Engineer: The target is the core-binding domain of the tyrosine recombinase XerC from Chlamydia pneumoniae, and the site is a mostly helical surface that includes a short loop.

Target sequence: MIASIYSFLDYLKMVKSASPHTLRNYCLDLNGLKIFLEERGNLAPSSPLQLATEKRKVSELPFSLFTKEHVRMYIAKLIENGKAKRTIKRCLSSIKSFAHYCV

Starting antibody Fv: VH: EVQLVQSGAEVKKPGSSVKVSCKASGGNFSRLAISWVRQAPGQGLEWMGGILPIVDDINYAQKFQGRVTITADESTSTAYMELSSLRSEDTAVYYCARAKMSWGGGSSYLDSWGQGTLVTVSS VL: NFMLTQPHSVSESPGKTVTISCTRSSGSIGSNFVYWYQQRPGSAPTTVIYRNSERPSGVPDRFSGSIDSSSNSASLTISGLKTEDEADYYCQSQEEFFTNLVFGGGTKLTVL

Folding the sequences together gives this model.
Amino acid sequence: MIASIYSFLDYLKMVKSASPHTLRNYCLDLNGLKIFLEERGNLAPSSPLQLATEKRKVSELPFSLFTKEHVRMYIAKLIENGKAKRTIKRCLSSIKSFAHYCV
Amino acid sequence: EVQLVQSGAEVKKPGSSVKVSCKASGGNFSRLAISWVRQAPGQGLEWMGGILPIVDDINYAQKFQGRVTITADESTSTAYMELSSLRSEDTAVYYCARAKMSWGGGSSYLDSWGQGTLVTVSS
Amino acid sequence: NFMLTQPHSVSESPGKTVTISCTRSSGSIGSNFVYWYQQRPGSAPTTVIYRNSERPSGVPDRFSGSIDSSSNSASLTISGLKTEDEADYYCQSQEEFFTNLVFGGGTKLTVL
């Protein structure tokens, strides 16, 4: 999964000409999901997602953890933690865009 | 504290539809997960479905799939449940309730209930 | 899908202790939290136990909940029974997050 997130971020930069601000937001949103899924799978925490290619580390995060049910749980966690509505909707949009890229 | 106020009792004929309203106060409506539960006379509680408006997530119990429609209007802080093709066995009290998540166990419970809406289906 | 099975009715005298069982048909009772609701005639249910054994504010400490992995069941225990405890009691658990809330069939508690 992590390698596919980096492939998606590079696609946004190279193919879609996404701004640095847009890329930072995608990276932030997908990093939050990554951490949640690692906890759900009882996996050791791995390095945070990085935009800088030389700082990237790719670890094992099975795609089997990337389910509609687990995404729903993550969104509910953001709601309970008092995140702004705009932040939650942006995060869900980032996750949906990544999921679409992986199809 | 979330409070839920439902629409009044209704008497319906077989084959018609009913739409029950559930007005929420005391919270941010878009962040509320609202479930619908019914109880036939002398019977237990039966989950029908639910909605989470902030992300437009709507889910139905398989038994009611195709007959139930759950919606929300954020401008009025109101959830709706519509049940179509009514039959006498649909006579029940219909509750809306706020579903709250419990972390650690992957589960939800109903922490605030509306007063219930009696729907009677008779010829 | 799983089912939660409760006794149809239980009765006991004031001051005594009653236990209401809730048995899960498939999967482990410990996989998901169990909740207990009290429903008096003509009223909506109210939560008396959440997260297997925790009491909401305002619920007397004579109400307790427990899990038994060996019988694959949850239990609601009410000690020092009072006549106001006469109600229907439901256990509830969940198969999937935000979907398929599962209720037990309900138990009518009579205080003689």
């Amino acid at each position: 999964m992590i390698a596919s997130i980096y492939s998606f971020l590079d696609y946004l930069k190279m193919v879609k000409s996404a701004s640095p601000h847009t890329l930072r937001n995608y990276c932030l949103d997908l990093n939050g999901l990554k951490i949640f899924l690692e906890e759900r799978g009882n996996l050791a925490p791995s390095s945070p997602l990085q935009l800088a290619t030389e700082k990237r580390k790719v670890s094992e995060l099975p795609f089997s953890l990337f389910t509609k049910e687990h995404v729903r749980m993550y969104i509910a966690k953001l709601i309970e933690n008092g995140k702004a509505k705009r932040t939650i909707k942006r995060c869900l949009s980032s996750i949906k865009s990544f999921a679409h890229y992986c199809v | 504290e979330v409070q839920l106020v439902q629409s009044g009792a209704e008497v319906k004929k077989p084959g018609s539809s009913v739409k029950v309203s559930c007005k929420a106060s005391g919270g941010n409506f878009s962040r509320l997960a609202i479930s619908w539960v019914r109880q036939a006379p002398g019977q237990g509680l039966e989950w029908m479905g639910g909605i989470l408006p902030i992300v437009d997530d709507i889910n139905y119990a398989q038994k009611f799939q195709g007959r139930v429609t759950i919606t929300a209007d954020e401008s009025t802080s109101t959830a709706y449940m519509e049940l179509s093709s009514l039959r006498s066995e649909d006579t029940a009290v219909y509750y809306c309730a706020r579903a709250k998540m419990s972390w650690g166990g992957g589960s939800s419970y109903l922490d605030s209930w509306g007063q219930g809406t009696l729907v009677t289906v008779s010829s | 899908n799983f089912m939660l099975t409760q006794p149809h009715s239980v009765s006991e005298s004031p001051g005594k202790t009653v236990t209401i069982s809730c048995t899960r048909s498939s999967g482990s009772i410990g996989s998901n939290f169990v909740y207990w609701y009290q429903q008096r005639p003509g009223s909506a249910p109210t939560t008396v136990i959440y997260r297997n054994s925790e009491r909401p504010s305002g619920v007397p400490d004579r109400f307790s909940g427990s899990i038994d992995s060996s019988s694959n069941s949850a239990s609601l225990t009410i000690s020092g029974l009072k006549t106001e405890d006469e109600a229907d009691y439901y256990c509830q658990s969940q198969e999937e997050f935000f979907t398929n809330l599962v209720f037990g069939g309900g138990t009518k508690l009579t205080v003689l």

Analyst: Every structure and outcome here is computed, and none rests on a binding measurement. HC and LC mark the binder's heavy and light chains, each numbered sequentially. Each variant is compared with the incumbent, the best design so far.

Engineer: Would HC R31E be a gain or a loss for binding?

Analyst: A predicted loss. In CDR-H1, Arg31 rests against target Ile79 and hydrogen-bonds to the backbone of target Lys83. With glutamate, no reliable binding pose emerges, perhaps because the shorter acid cannot donate that bond.

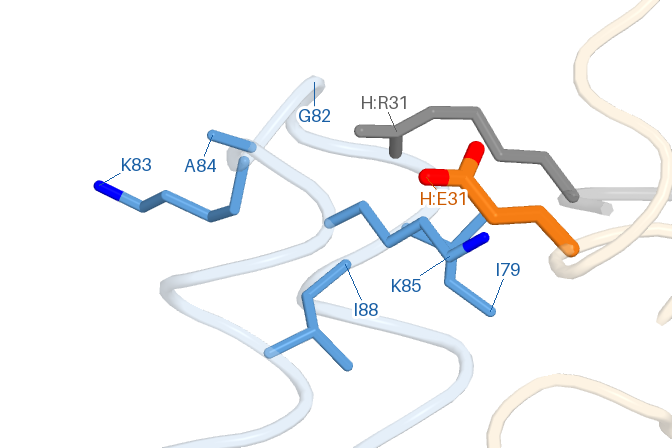
HC R31E near target Ile79 and Lys83, with the old side chain gray, the new one orange and target residues blue. Only one of the repeated predictions is pictured each time, with dashes for its possible hydrogen bonds; the text follows the consensus of the predictions, so the two can differ.

Engineer: Is binding enhanced by LC F97E?

Analyst: No, it is predicted to diminish. This CDR-L3 phenylalanine lies against target Arg72, Met73 and Ala76, and the variant's placement is uncertain. A carboxylate probably covers their nonpolar surfaces poorly, despite the arginine's positive charge.

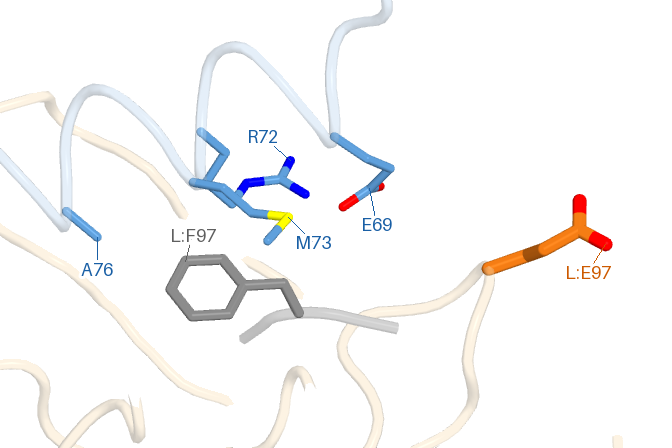
LC F97E overlaid on the incumbent's pose, with target Arg72, Met73 and Ala76.

Engineer: My colleague thinks HC V55W binds more poorly than the incumbent. Is that so?

Analyst: Yes, the prediction agrees. Val55, in CDR-H2, nestles against target Ile75 and Leu92, whereas the tryptophan variant finds no convincing fit. Both side chains are hydrophobic, so bulk is the likely problem.

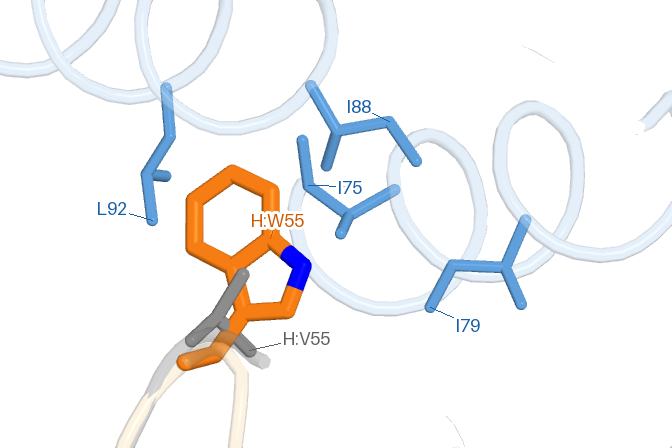
HC V55W overlaid on the incumbent's pose, with target Ile75 and Leu92.

Engineer: Does LC E96D improve affinity?

Analyst: No, predicted affinity is about steady, so the incumbent stays. Glu96, in CDR-L3, sits near the like charge of target Glu69. The shorter aspartate makes no lasting contact, so it may ease repulsion, but adds no attraction.

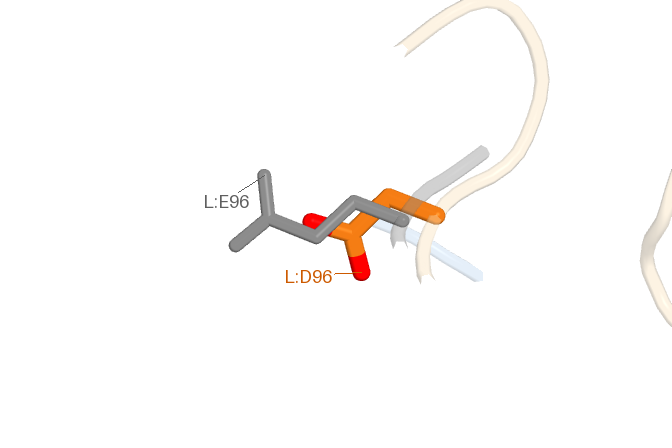
LC E96D, with the incumbent overlaid on the variant's pose and no target residue close enough to draw.

Engineer: Classify binding after HC G106K as increased, decreased or unchanged.

Analyst: Essentially unchanged in the prediction, and the substitution is not kept. Gly106, in CDR-H3, only grazes target Met73. Lysine brings a positive charge near target Arg40, and HC Trp103 loses its contact with target Lys77, apparently at little net cost.

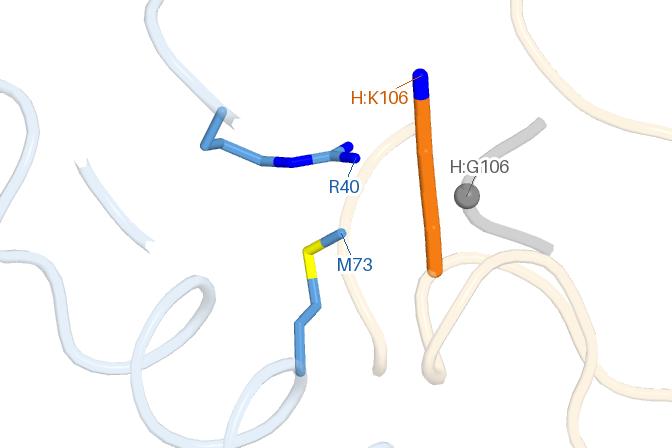
HC G106K with target Arg40 and Met73.

Engineer: Would HC R31Q with HC D57G be a gain or a loss?

Analyst: A computed loss, with no dependable pose. The pair removes both the arginine that meets target Ile79 and Lys83 and the CDR-H2 aspartate that forms a salt bridge with target Arg72. Either or both could be responsible.

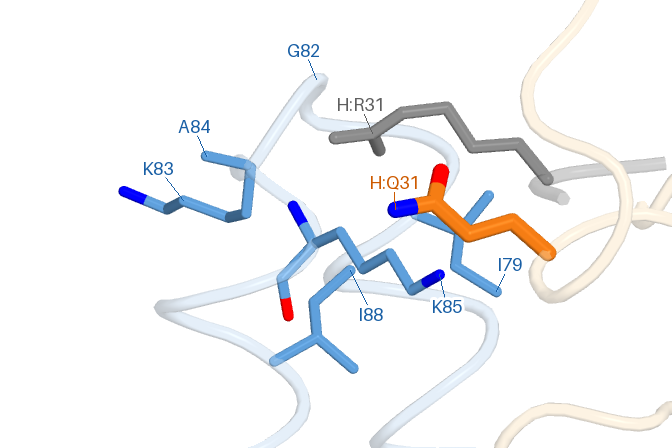
HC R31Q with target Ile79 and Lys83.

Engineer: Does LC F97D enhance binding?

Analyst: No, modelled binding is diminished, and the complex becomes uncertain. Like glutamate, aspartate takes away the ring lying against target Arg72, Met73 and Ala76, again suggesting that charge cannot replace this packing.

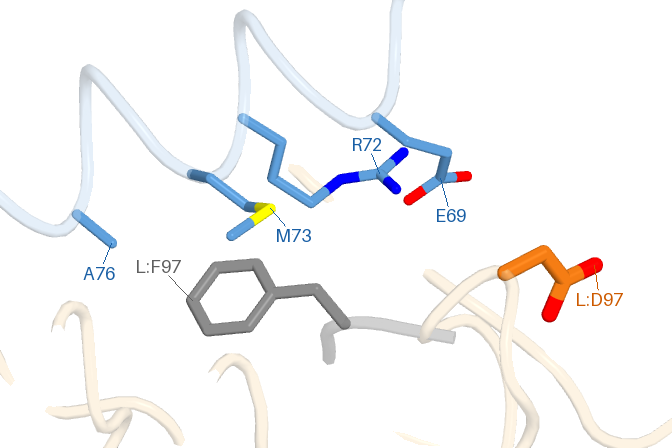
LC F97D overlaid on the incumbent's pose, with target Arg72, Met73 and Ala76.

Engineer: Does HC R31V bind more poorly or more strongly than the incumbent?

Analyst: More poorly, by prediction, and without a settled pose. Valine might suit the hydrophobic target Ile79, but its short side chain cannot hydrogen-bond to target Lys83. Since it is neutral, negative charge is probably not the whole explanation for HC R31E.

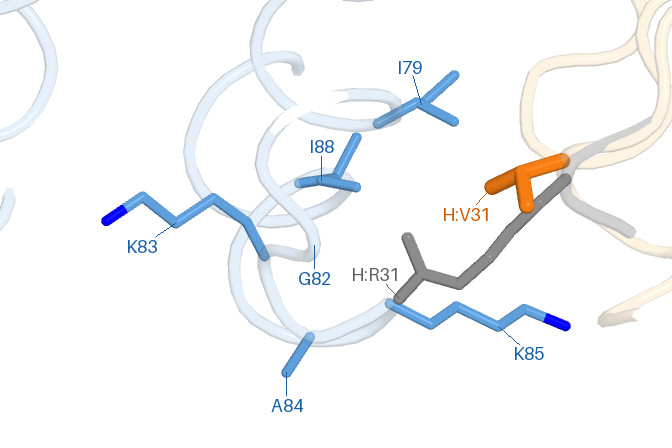
HC R31V overlaid on the incumbent's pose, with target Ile79 and Lys83.

Engineer: Tell me whether HC R31Q with HC W103L improves affinity.

Analyst: No, expected affinity drops. Trp103, in CDR-H3, touches target Phe36, Ala76 and Lys77 and hydrogen-bonds to target Glu80. Leucine is smaller and lacks that donor, and the variant has no clear placement. With HC Arg31 also gone, the tryptophan's share is unknown.

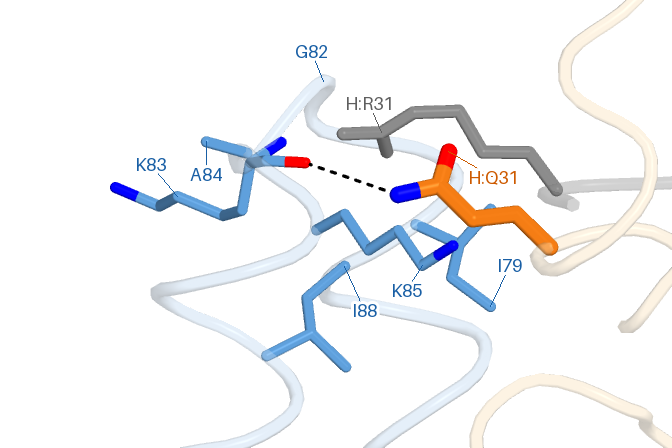
HC R31Q beside target Ile79, Lys83 and Lys85.

Engineer: How would you classify binding with HC R31M and HC I54Q together?

Analyst: Decreased, as modelled, with the docking left in doubt. Methionine keeps a long side chain but cannot donate the bond to target Lys83. Glutamine puts a polar group where Ile54, in CDR-H2, presses against target Ile79 and Lys85. Their effects cannot be separated.

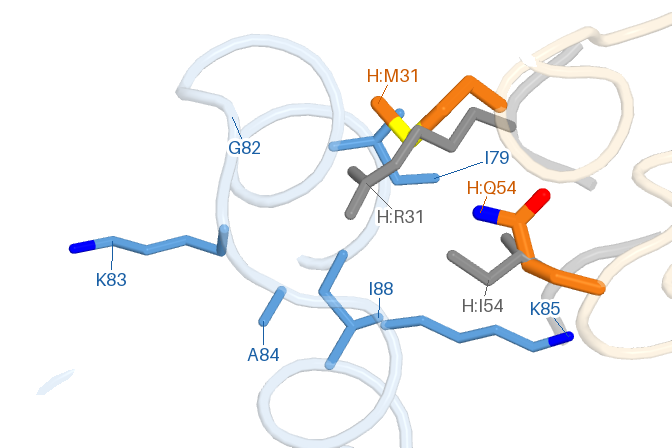
HC R31M and HC I54Q overlaid on the incumbent's pose, with target Ile79, Lys83 and Lys85.

Engineer: Would HC G104R be a gain or a loss?

Analyst: A large predicted gain, and this variant becomes the incumbent. Gly104, in CDR-H3, has no consistent target contact, whereas the arginine makes a backbone hydrogen bond to target Arg40. Two arginines offer no charge attraction, so replacing a flexible glycine may instead steady the loop in a useful shape.

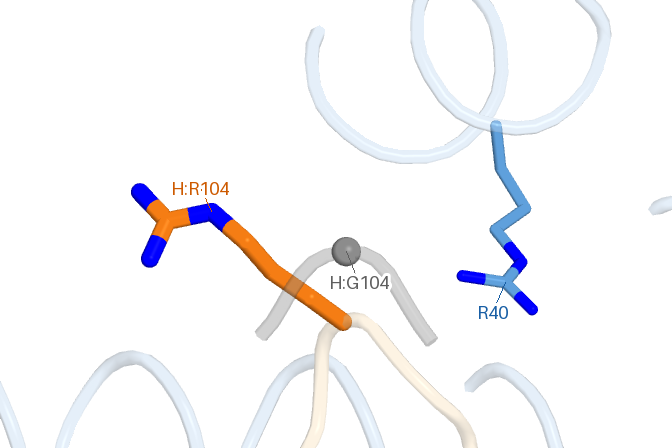
HC G104R with target Arg40.

Engineer: Is binding enhanced by adding HC G105E?

Analyst: Yes, predicted binding is enhanced, and the substitution is carried forward. Neither glycine nor glutamate holds a target contact at this CDR-H3 position, so contacts do not explain the result. Reduced loop flexibility is one possibility.

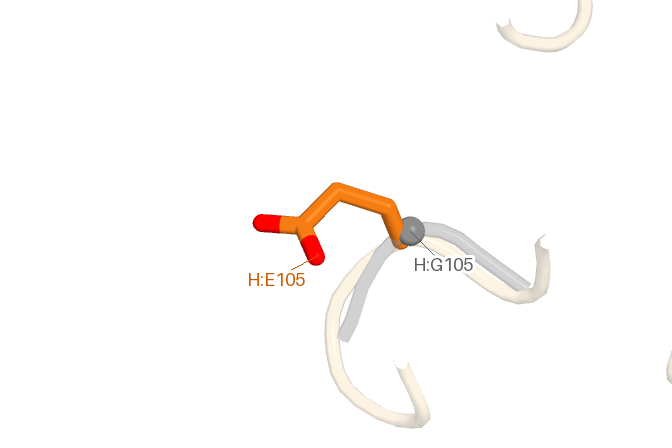
HC G105E, with no target residue close enough to draw.

Engineer: My colleague expects HC W103Y with LC E96S to bind more poorly. Does it?

Analyst: No, computed binding is comparable, and the incumbent stays. Tyrosine preserves the tryptophan's packing, now against target Phe36, Met73, Ala76, Lys77 and Glu80, but loses the hydrogen bond to Glu80. In this incumbent, LC Glu96 touches target Glu69 and forms a salt bridge with target Arg72, while serine merely brushes Glu69. LC Phe97 gains a backbone hydrogen bond to target Arg72, which may offset those losses.

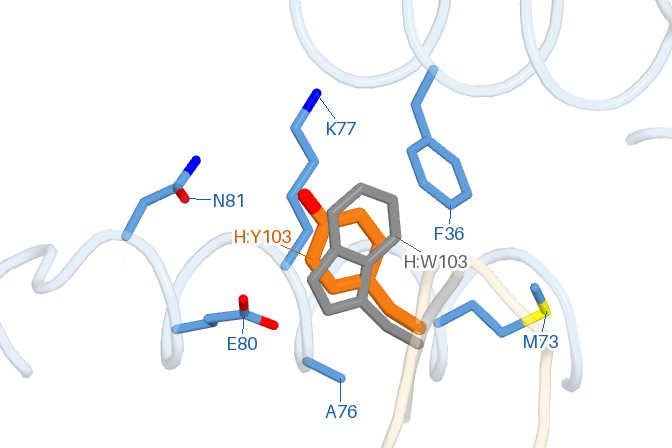
HC W103Y with target Phe36, Met73, Ala76, Lys77 and Glu80.

Engineer: Does HC L52D improve affinity?

Analyst: No, predicted affinity drops sharply. Leu52, in CDR-H2, leans on target Ile79, and with aspartate no trustworthy pose remains. Burying a charge against that hydrophobic side chain is probably costly.

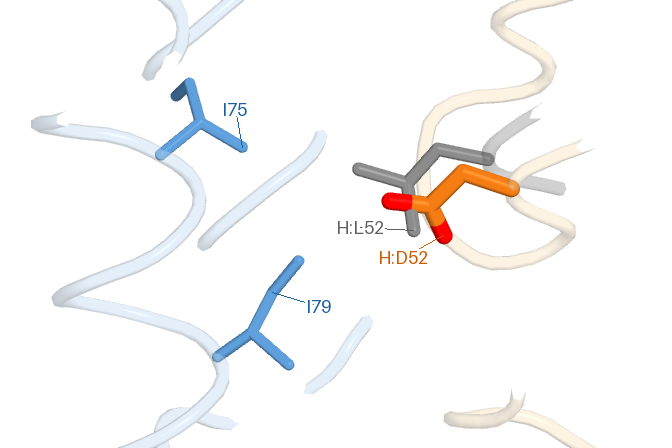
HC L52D with target Ile75 and Ile79.

Engineer: Classify the effect on binding of HC P53I with LC E96Y.

Analyst: Predicted binding is increased, and both are kept. HC position 53, in CDR-H2, has no stable target contact before or after, but neighbouring Ile54 now reaches target Ile88, possibly through a shift in the loop. LC Tyr96 stays against target Glu69 and gives up the salt bridge with target Arg72. Neither substitution can be credited alone.

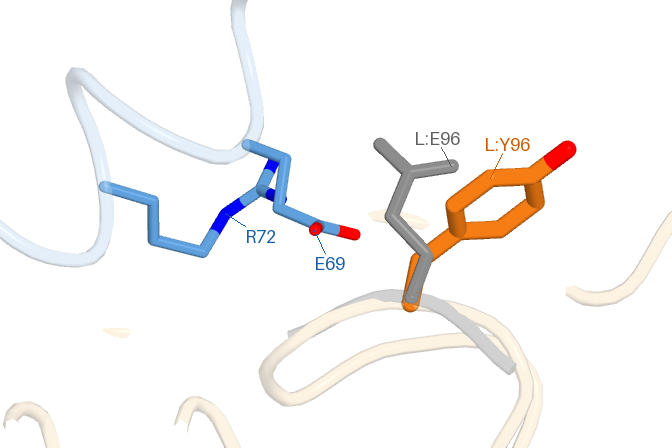
LC E96Y with target Glu69 and Arg72.

Engineer: Which design is best overall?

Analyst: The one carrying HC P53I, G104R and G105E with LC E96Y. It is predicted to bind far better than the start, with a confidently modelled interface.

Its sequence: VH: EVQLVQSGAEVKKPGSSVKVSCKASGGNFSRLAISWVRQAPGQGLEWMGGILIIVDDINYAQKFQGRVTITADESTSTAYMELSSLRSEDTAVYYCARAKMSWREGSSYLDSWGQGTLVTVSS VL: NFMLTQPHSVSESPGKTVTISCTRSSGSIGSNFVYWYQQRPGSAPTTVIYRNSERPSGVPDRFSGSIDSSSNSASLTISGLKTEDEADYYCQSQEYFFTNLVFGGGTKLTVL

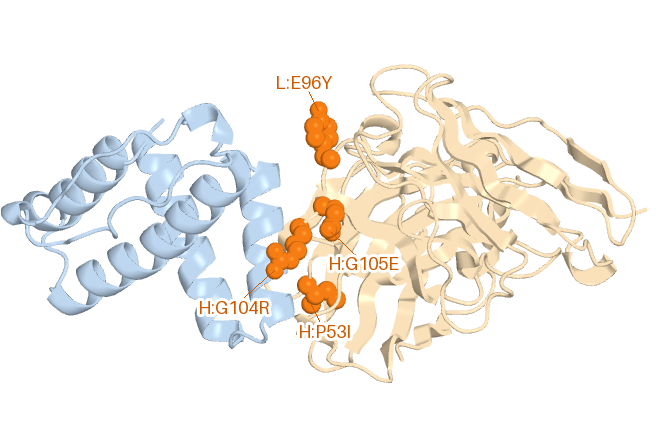
The whole final complex, with the target pale blue, the binder pale orange and side chains that differ from the start as orange spheres.

Engineer: What does this target want from a binder?

Analyst: The predictions favor aliphatic side chains at HC 52, 54 and 55 against target Ile75, Ile79, Ile88 and Leu92. They also favor aromatic rings around target Met73 and Ala76: phenylalanine at LC 97, and tryptophan or possibly tyrosine at HC 103.

Among polar contacts, arginine is preferred at HC 31, by the backbone of target Lys83. HC Asp57 pairs with target Arg72 and HC framework Glu74 with target Lys85, though no variant isolates either bridge. Arginine at HC 104 and glutamate at HC 105 are favored over glycine, and HC Ile53 and LC Tyr96 are favored as a pair.

The predictions argue against acids at HC 52 or LC 97, tryptophan's bulk at HC 55, and giving up HC Arg31.